# Nanobody design against the sulfur carrier protein ThiS

The target is the sulfur carrier protein ThiS from Pseudomonas.

Target sequence: MIELHINGEAHRLPQPCTLGELLQRLDLQQRRVAAELNGWVIPRSQHGACVLADGDRLELVHAIGGG

Starting nanobody, numbered sequentially along the chain: QVQLVESGGGLVQAGGSLRLSCAVSGRISSRLLVGWFRQAPGKEREFVAGILLRYGVTYVADSAKGRFTISRDNAKNSVYLQMDSLKPEDTALYYCAADDRGSLNDDLREENFDYWGQGTQVTVSS

Backbone model:
């Protein structure tokens, strides 16, 4: 069981997952999304290897205009 | 605080390989980025590559992409820079540096890093 804060809202998961798996769970994997984990922007190519931990804070932002 | 100790520098022929190590000790936060800067004679320090120690997420400068690989060993609290296909232009003093403030990874400039090692010399002969 881990708890994440995503855009300021608490989310509980039964087990750790990667950022890529989280985005798939949120139906965002096909979108241009910028992810900031604990203050660091995580490159999209590395979302699948980035394992989230209890207490992590994510800011997810949709890219507009192809940027 | 965070202490950083570099090792692994030396003399190598062009086209060769070298592995730099940075031992990290002290207070290691979940936000800590550990990376490498280099400074050639008469030039400013430039970012080479960095890694988020907790997550393994990497950031690599364009000049290093495809040739240099950054990695970590959290059991030893160490960060490594594997340098392949070395060129004379890679000759520099290489510094391990750390930053735990976050948020602006495209702002990986030396003034944003609070912790520095002593430097290890890499010399690439032609």
């Amino acid at each position: 069981m881990i708890e994440l804060h995503i855009n300021g809202e608490a989310h509980r998961l039964p087990q750790p997952c990667t950022l890529g798996e989280l985005l798939q769970r949120l139906d965002l994997q096909q979108r241009r999304v910028a992810a900031e984990l604990n203050g660091w922007v995580i490159p999209r190519s590395q979302h699948g290897a980035c394992v989230l931990a209890d207490g992590d804070r994510l800011e997810l932002v949709h890219a507009i205009g192809g940027g | 605080q965070v202490q950083l100790v570099e090792s692994g520098g030396g003399l190598v022929q062009a086209g060769g390989s070298l592995r730099l190590s940075c031992a990290v000790s002290g207070r290691i936060s979940s936000r800590l980025l550990v990376g490498w800067f280099r400074q050639a004679p008469g030039k400013e320090r430039e970012f080479v590559a960095g890694i988020l120690l907790r997550y393994g997420v990497t950031y690599v400068a364009d000049s290093a992409k495809g040739r240099f690989t950054i990695s970590r060993d959290n059991a030893k609290n160490s960060v490594y820079l594997q340098m392949d296909s070395l060129k004379p232009e890679d000759t520099a003093l290489y510094y391990c540096a750390a930053d735990d403030r976050g948020s602006l990874n495209d702002d990986l400039r030396e003034e944003n890093f609070d912790y520095w090692g002593q430097g290890t010399q890499v010399t690439v002969s032609s």

All structures and binding outcomes described here are computational predictions, and none has been measured.

## CDR1 and CDR3 around the target's Asn38 to Trp40

Trial 1, Leu33Trp in the binder's CDR1, is disfavored by the calculation relative to the starting design, which serves as the reference. Leucine lies against the target's Trp40. The new tryptophan does too, but binder Leu108 loses contact with that ring. A larger side chain may crowd the residues that surround Trp40.

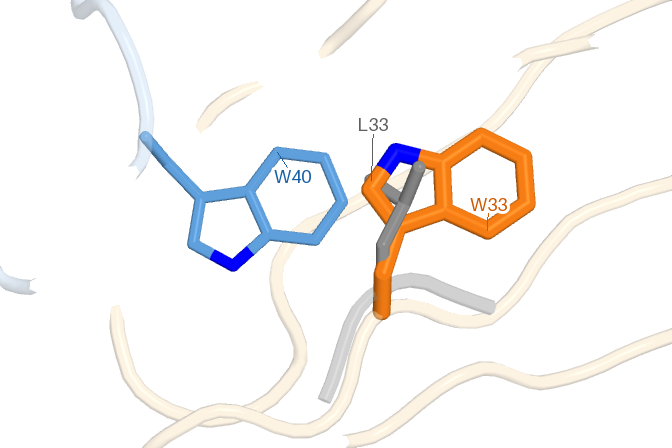
Leu33Trp beside target Trp40, with the old side chain in gray, the new one in orange and target residues in blue. Only one of the repeated predictions is pictured each time, with dashes for its possible hydrogen bonds; the description keeps to bonds found in a majority of the models.

In trial 2, Arg31Leu, also in CDR1, leaves the predicted binding essentially unchanged. Arginine rests on target Asn38 and hydrogen-bonds to its backbone, while its own backbone bonds to Trp40. Leucine keeps the packing and the bond to Trp40 but cannot make the side-chain bond, which therefore seems dispensable. Binder Leu108 again leaves Trp40, so that loss alone probably does not explain trial 1.

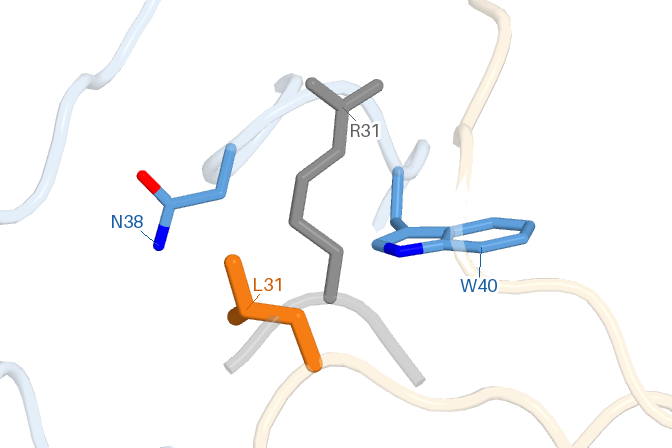
Arg31Leu with target Asn38 and Trp40.

Trial 3 tries Arg31Gln, and the predicted effect is neutral. Glutamine gives up the contacts with target Asn38 and retains only the backbone hydrogen bond to Trp40. All three residues share that bond, suggesting that the main chain matters more here than the side chain.

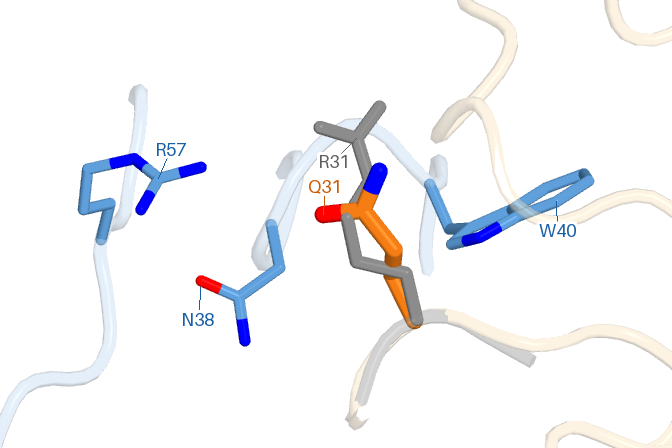
Arg31Gln with target Asn38, Trp40 and Arg57.

Asp99Trp in CDR3, trial 4, is predicted to destabilize the complex severely. Aspartate sits against target Trp40, whereas the variant cannot be placed on the target with confidence. There may be too little room for a bulky ring at this position.

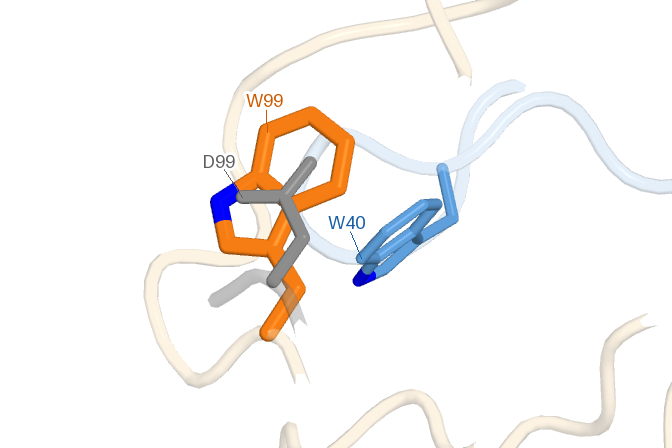
Asp99Trp next to target Trp40.

With Ser103His in trial 5, the modelled interaction stays about as strong as in the reference. This CDR3 residue forms a backbone-to-backbone hydrogen bond with target Gly39. Histidine preserves it and adds contact with Trp40, to no apparent benefit.

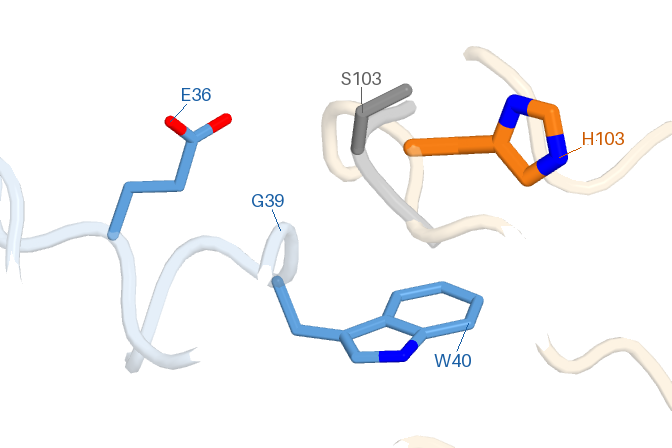
Ser103His with target Glu36, Gly39 and Trp40.

Trial 6, Leu33Tyr, is expected to be a much weaker binder. Leucine's fit against target Trp40 gives way to a model with no reliable binding arrangement. Both aromatic replacements fare worse than leucine, which points to a preference for a compact aliphatic group. The contacts do not explain why tyrosine costs more than tryptophan.

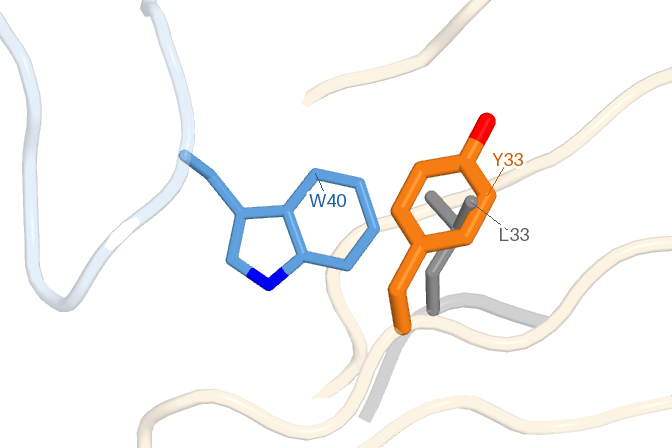
Leu33Tyr beside target Trp40.

## CDR2 along the target's Val41 to Gln46

For Tyr59Gly in trial 7, the predicted effect is strongly negative. The binder's tyrosine hydrogen-bonds to the backbone of target Val41 and lies on Pro43, a good partner for an aromatic ring. Glycine can supply neither the ring nor the hydroxyl, and the position of the nanobody becomes uncertain. Both roles may matter, as may the added backbone flexibility.

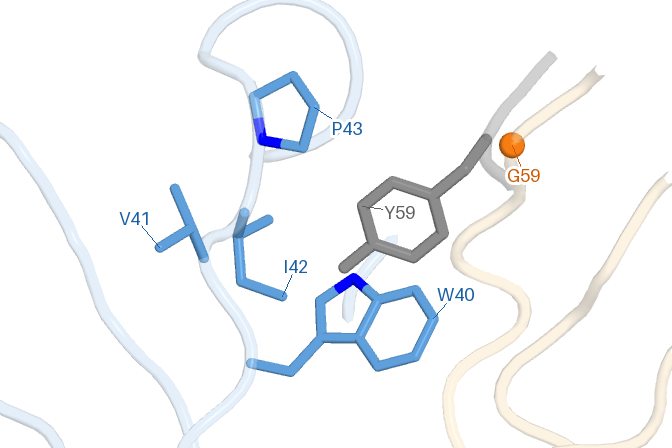
Tyr59Gly with target Trp40, Val41, Ile42 and Pro43.

In trial 8, Thr58Tyr is favored by the calculation. Threonine hydrogen-bonds to target Gln46 through both its backbone and its side chain. Tyrosine keeps the backbone bond and trades the other for packing against the glutamine. A broad ring plausibly gains more here than a small hydroxyl that must compete with water. This variant becomes the reference.

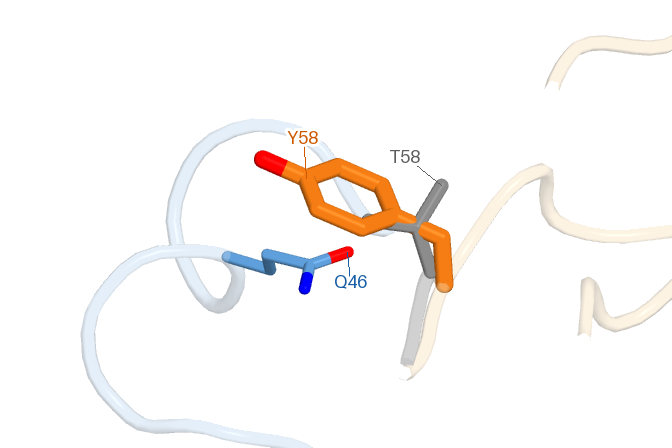
Thr58Tyr with target Gln46.

## CDR2 and CDR3 at the target's Leu37 to Trp40 loop

Trial 9 introduces Gly102Leu in CDR3, and the modelled interaction gets weaker. Glycine only grazes target Asn38, Gly39 and Trp40, and leucine merely brushes Gly39. Neighboring binder Ser103 also loses a contact with Trp40 that it makes in the current reference. A side chain here may disturb the way CDR3 lies along the target.

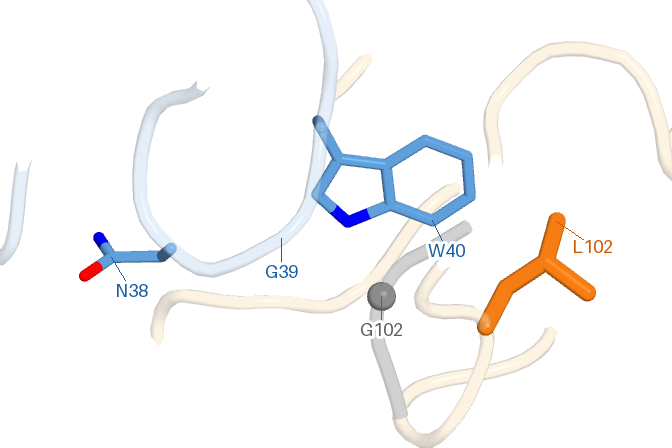
Gly102Leu near target Asn38, Gly39 and Trp40.

Leu52Ala in CDR2, trial 10, is heavily disfavored by the calculation. Leucine presses against target Trp40, and with alanine no dependable complex emerges. Cutting the side chain back to a methyl group probably leaves a gap beside the indole ring.

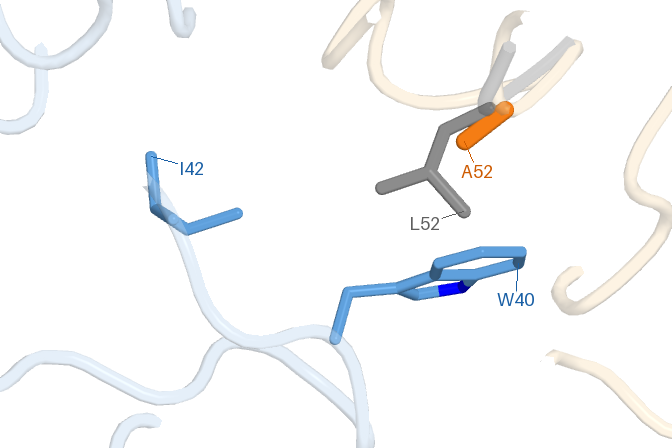
Leu52Ala with target Trp40 and Ile42.

Trial 11 combines Tyr55Leu and Gly56Pro in CDR2, and the pair is predicted to destabilize the complex greatly. Binder Tyr55 contacts the target's Leu37, Cys50 and Asp56 and hydrogen-bonds to its Asn38 and Asp56, while binder Gly56 makes only glancing contact with target Gln46. The variant has no trustworthy placement. Leucine lacks the hydroxyl and proline restricts the backbone, so either substitution, or both, could be responsible.

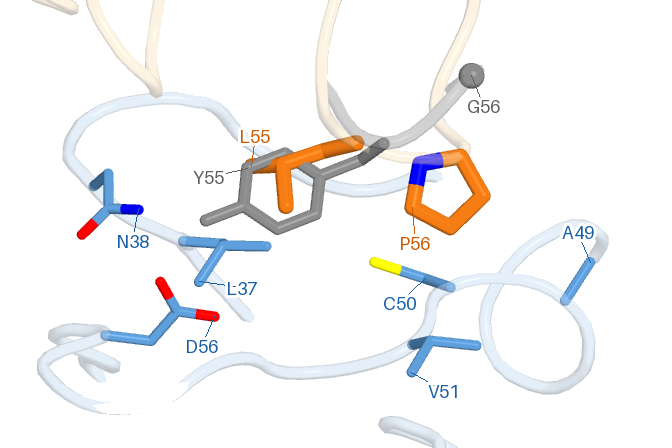
Tyr55Leu and Gly56Pro laid onto the reference's pose, with target Leu37, Asn38, Ala49, Cys50, Val51 and Asp56.

With Leu52Phe in trial 12, the design is expected to be a far weaker binder. Phenylalanine is hydrophobic like the leucine that meets target Trp40, yet the calculation cannot settle on a bound arrangement. Taken with the alanine result, this suggests that the site selects for size and shape as well as hydrophobicity.

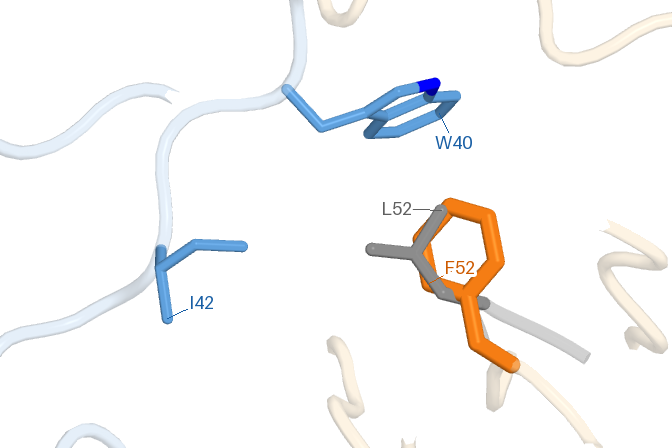
Leu52Phe with target Trp40 and Ile42.

The predicted effect of Gly102Phe, trial 13, is negative. The ring packs against target Asn38 and Gly39, which glycine hardly reaches, and binder Ser103 again comes away from Trp40. Extra contact is thus no guarantee of improvement. Since leucine also does worse, the loop may need glycine's small size or conformational freedom.

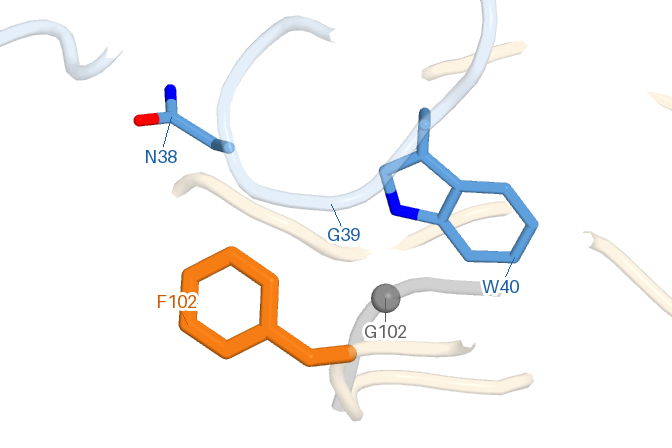
Gly102Phe with target Asn38, Gly39 and Trp40.

## CDR3 near the target's Val41 and CDR2 near its Ala53

Trial 14 pairs Asp99Thr with Leu104Ser in CDR3, and together they are predicted to stabilize the complex. Threonine lies against target Trp40, as aspartate does. At binder position 104, leucine's faint contact with target Glu36 and Gly39 becomes serine's faint contact with Val41. Removing a charge beside the indole could help, as could removing a hydrophobic side chain that makes little contact, but the trial cannot separate the two. Both substitutions enter the reference.

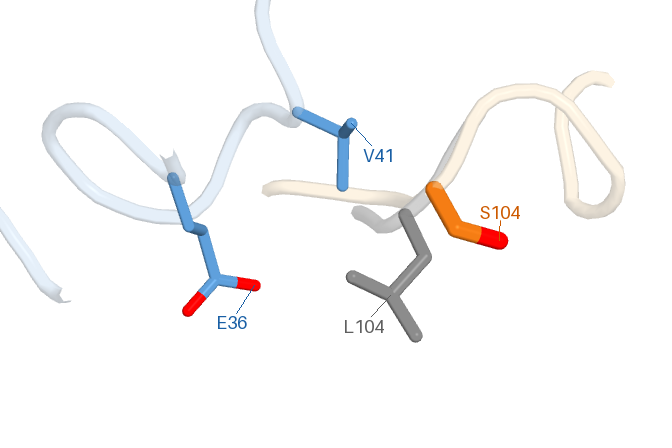
Leu104Ser with target Glu36 and Val41.

In trial 15, Arg54Tyr in CDR2 makes no appreciable difference to the modelled interaction. Arginine scarcely reaches target Ala53, while tyrosine rests against it. This contact appears to be worth little, and the reference keeps arginine.

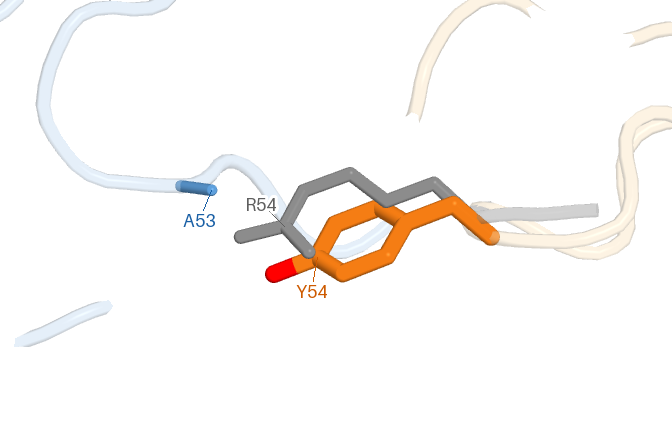
Arg54Tyr beside target Ala53.

With Ser103Gly in trial 16, the modelled interaction gets stronger. Serine touches target Trp40 and bonds backbone-to-backbone with Gly39. Glycine gives up the Trp40 contact, keeps the Gly39 bond and adds a backbone bond to Val41, and binder Ser104 now settles against Val41. Glycine's flexibility probably lets the two main chains pair more closely. That reading fits the neutral histidine result, and it makes the lost Ser103 contact a doubtful explanation for trials 9 and 13. This variant is the new reference.

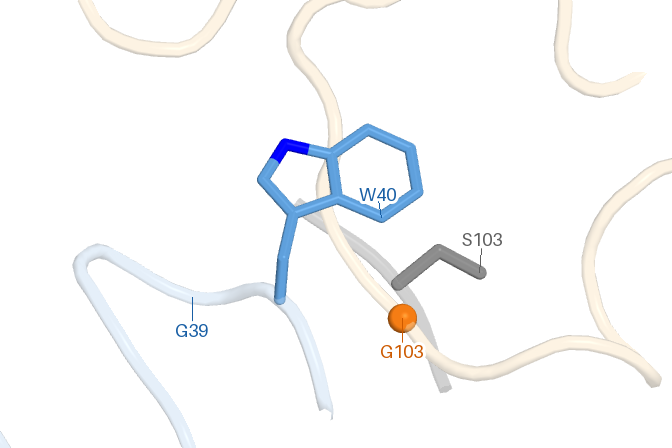
Ser103Gly with target Gly39 and Trp40.

Trial 17 applies Arg54Tyr to the updated reference, and the calculation again shows no preference. This time tyrosine, like arginine, only skims target Ala53. The position seems peripheral, and arginine stays.

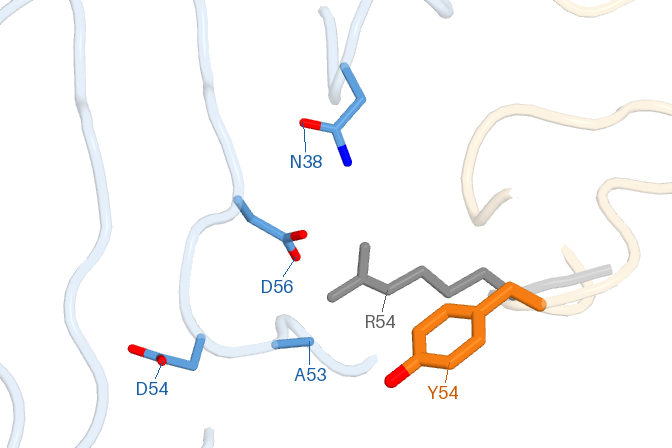
Arg54Tyr with target Asn38, Ala53, Asp54 and Asp56.

## The resulting interface

The best design overall comes from trial 16 and carries Thr58Tyr, Asp99Thr, Ser103Gly and Leu104Ser. It is expected to be a much stronger binder than the starting nanobody, and its interface is modelled with confidence.

Best design: QVQLVESGGGLVQAGGSLRLSCAVSGRISSRLLVGWFRQAPGKEREFVAGILLRYGVYYVADSAKGRFTISRDNAKNSVYLQMDSLKPEDTALYYCAATDRGGSNDDLREENFDYWGQGTQVTVSS

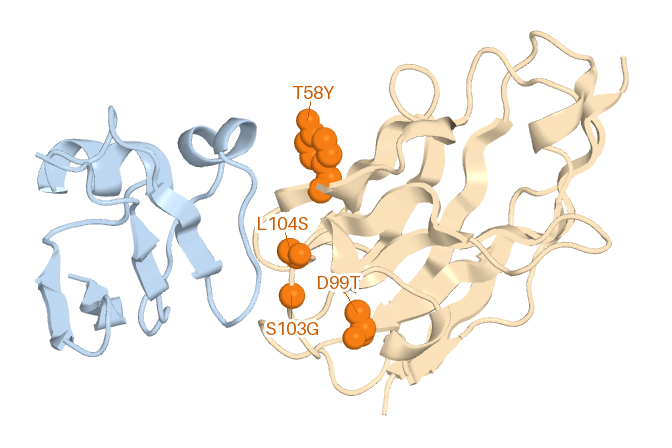
The whole complex, with the target in pale blue, the binder in pale orange and the side chains that differ from the start as orange spheres.

The predictions favor a binder that fits closely around the target's Trp40, using binder Leu33, Leu52, Thr99 and Leu108. Leucine is the preferred residue among those tried at 33 and 52. Position 99 accepts a compact side chain, although threonine's advantage is seen only together with Ser104. In CDR3, the predictions favor glycine at 102 and 103, with the backbone of 103 bonding to target Gly39 and Val41 and Ser104 resting on Val41.

In CDR2, the preferred design uses tyrosines: Tyr58 against target Gln46, and Tyr59 on Pro43 and bonded to the Val41 backbone. Tyr55 combines packing with hydrogen bonds to target Asn38 and Asp56, though it is never varied alone, and the untested binder Val57 covers target Ile42 and Cys50. Binder positions 31 and 54 tolerate the substitutions tried.

The calculations argue against aromatic rings at binder positions 33, 52 and 99, trimming Leu52 or Tyr59, bulky side chains at 102, and the combination of Leu55 with Pro56.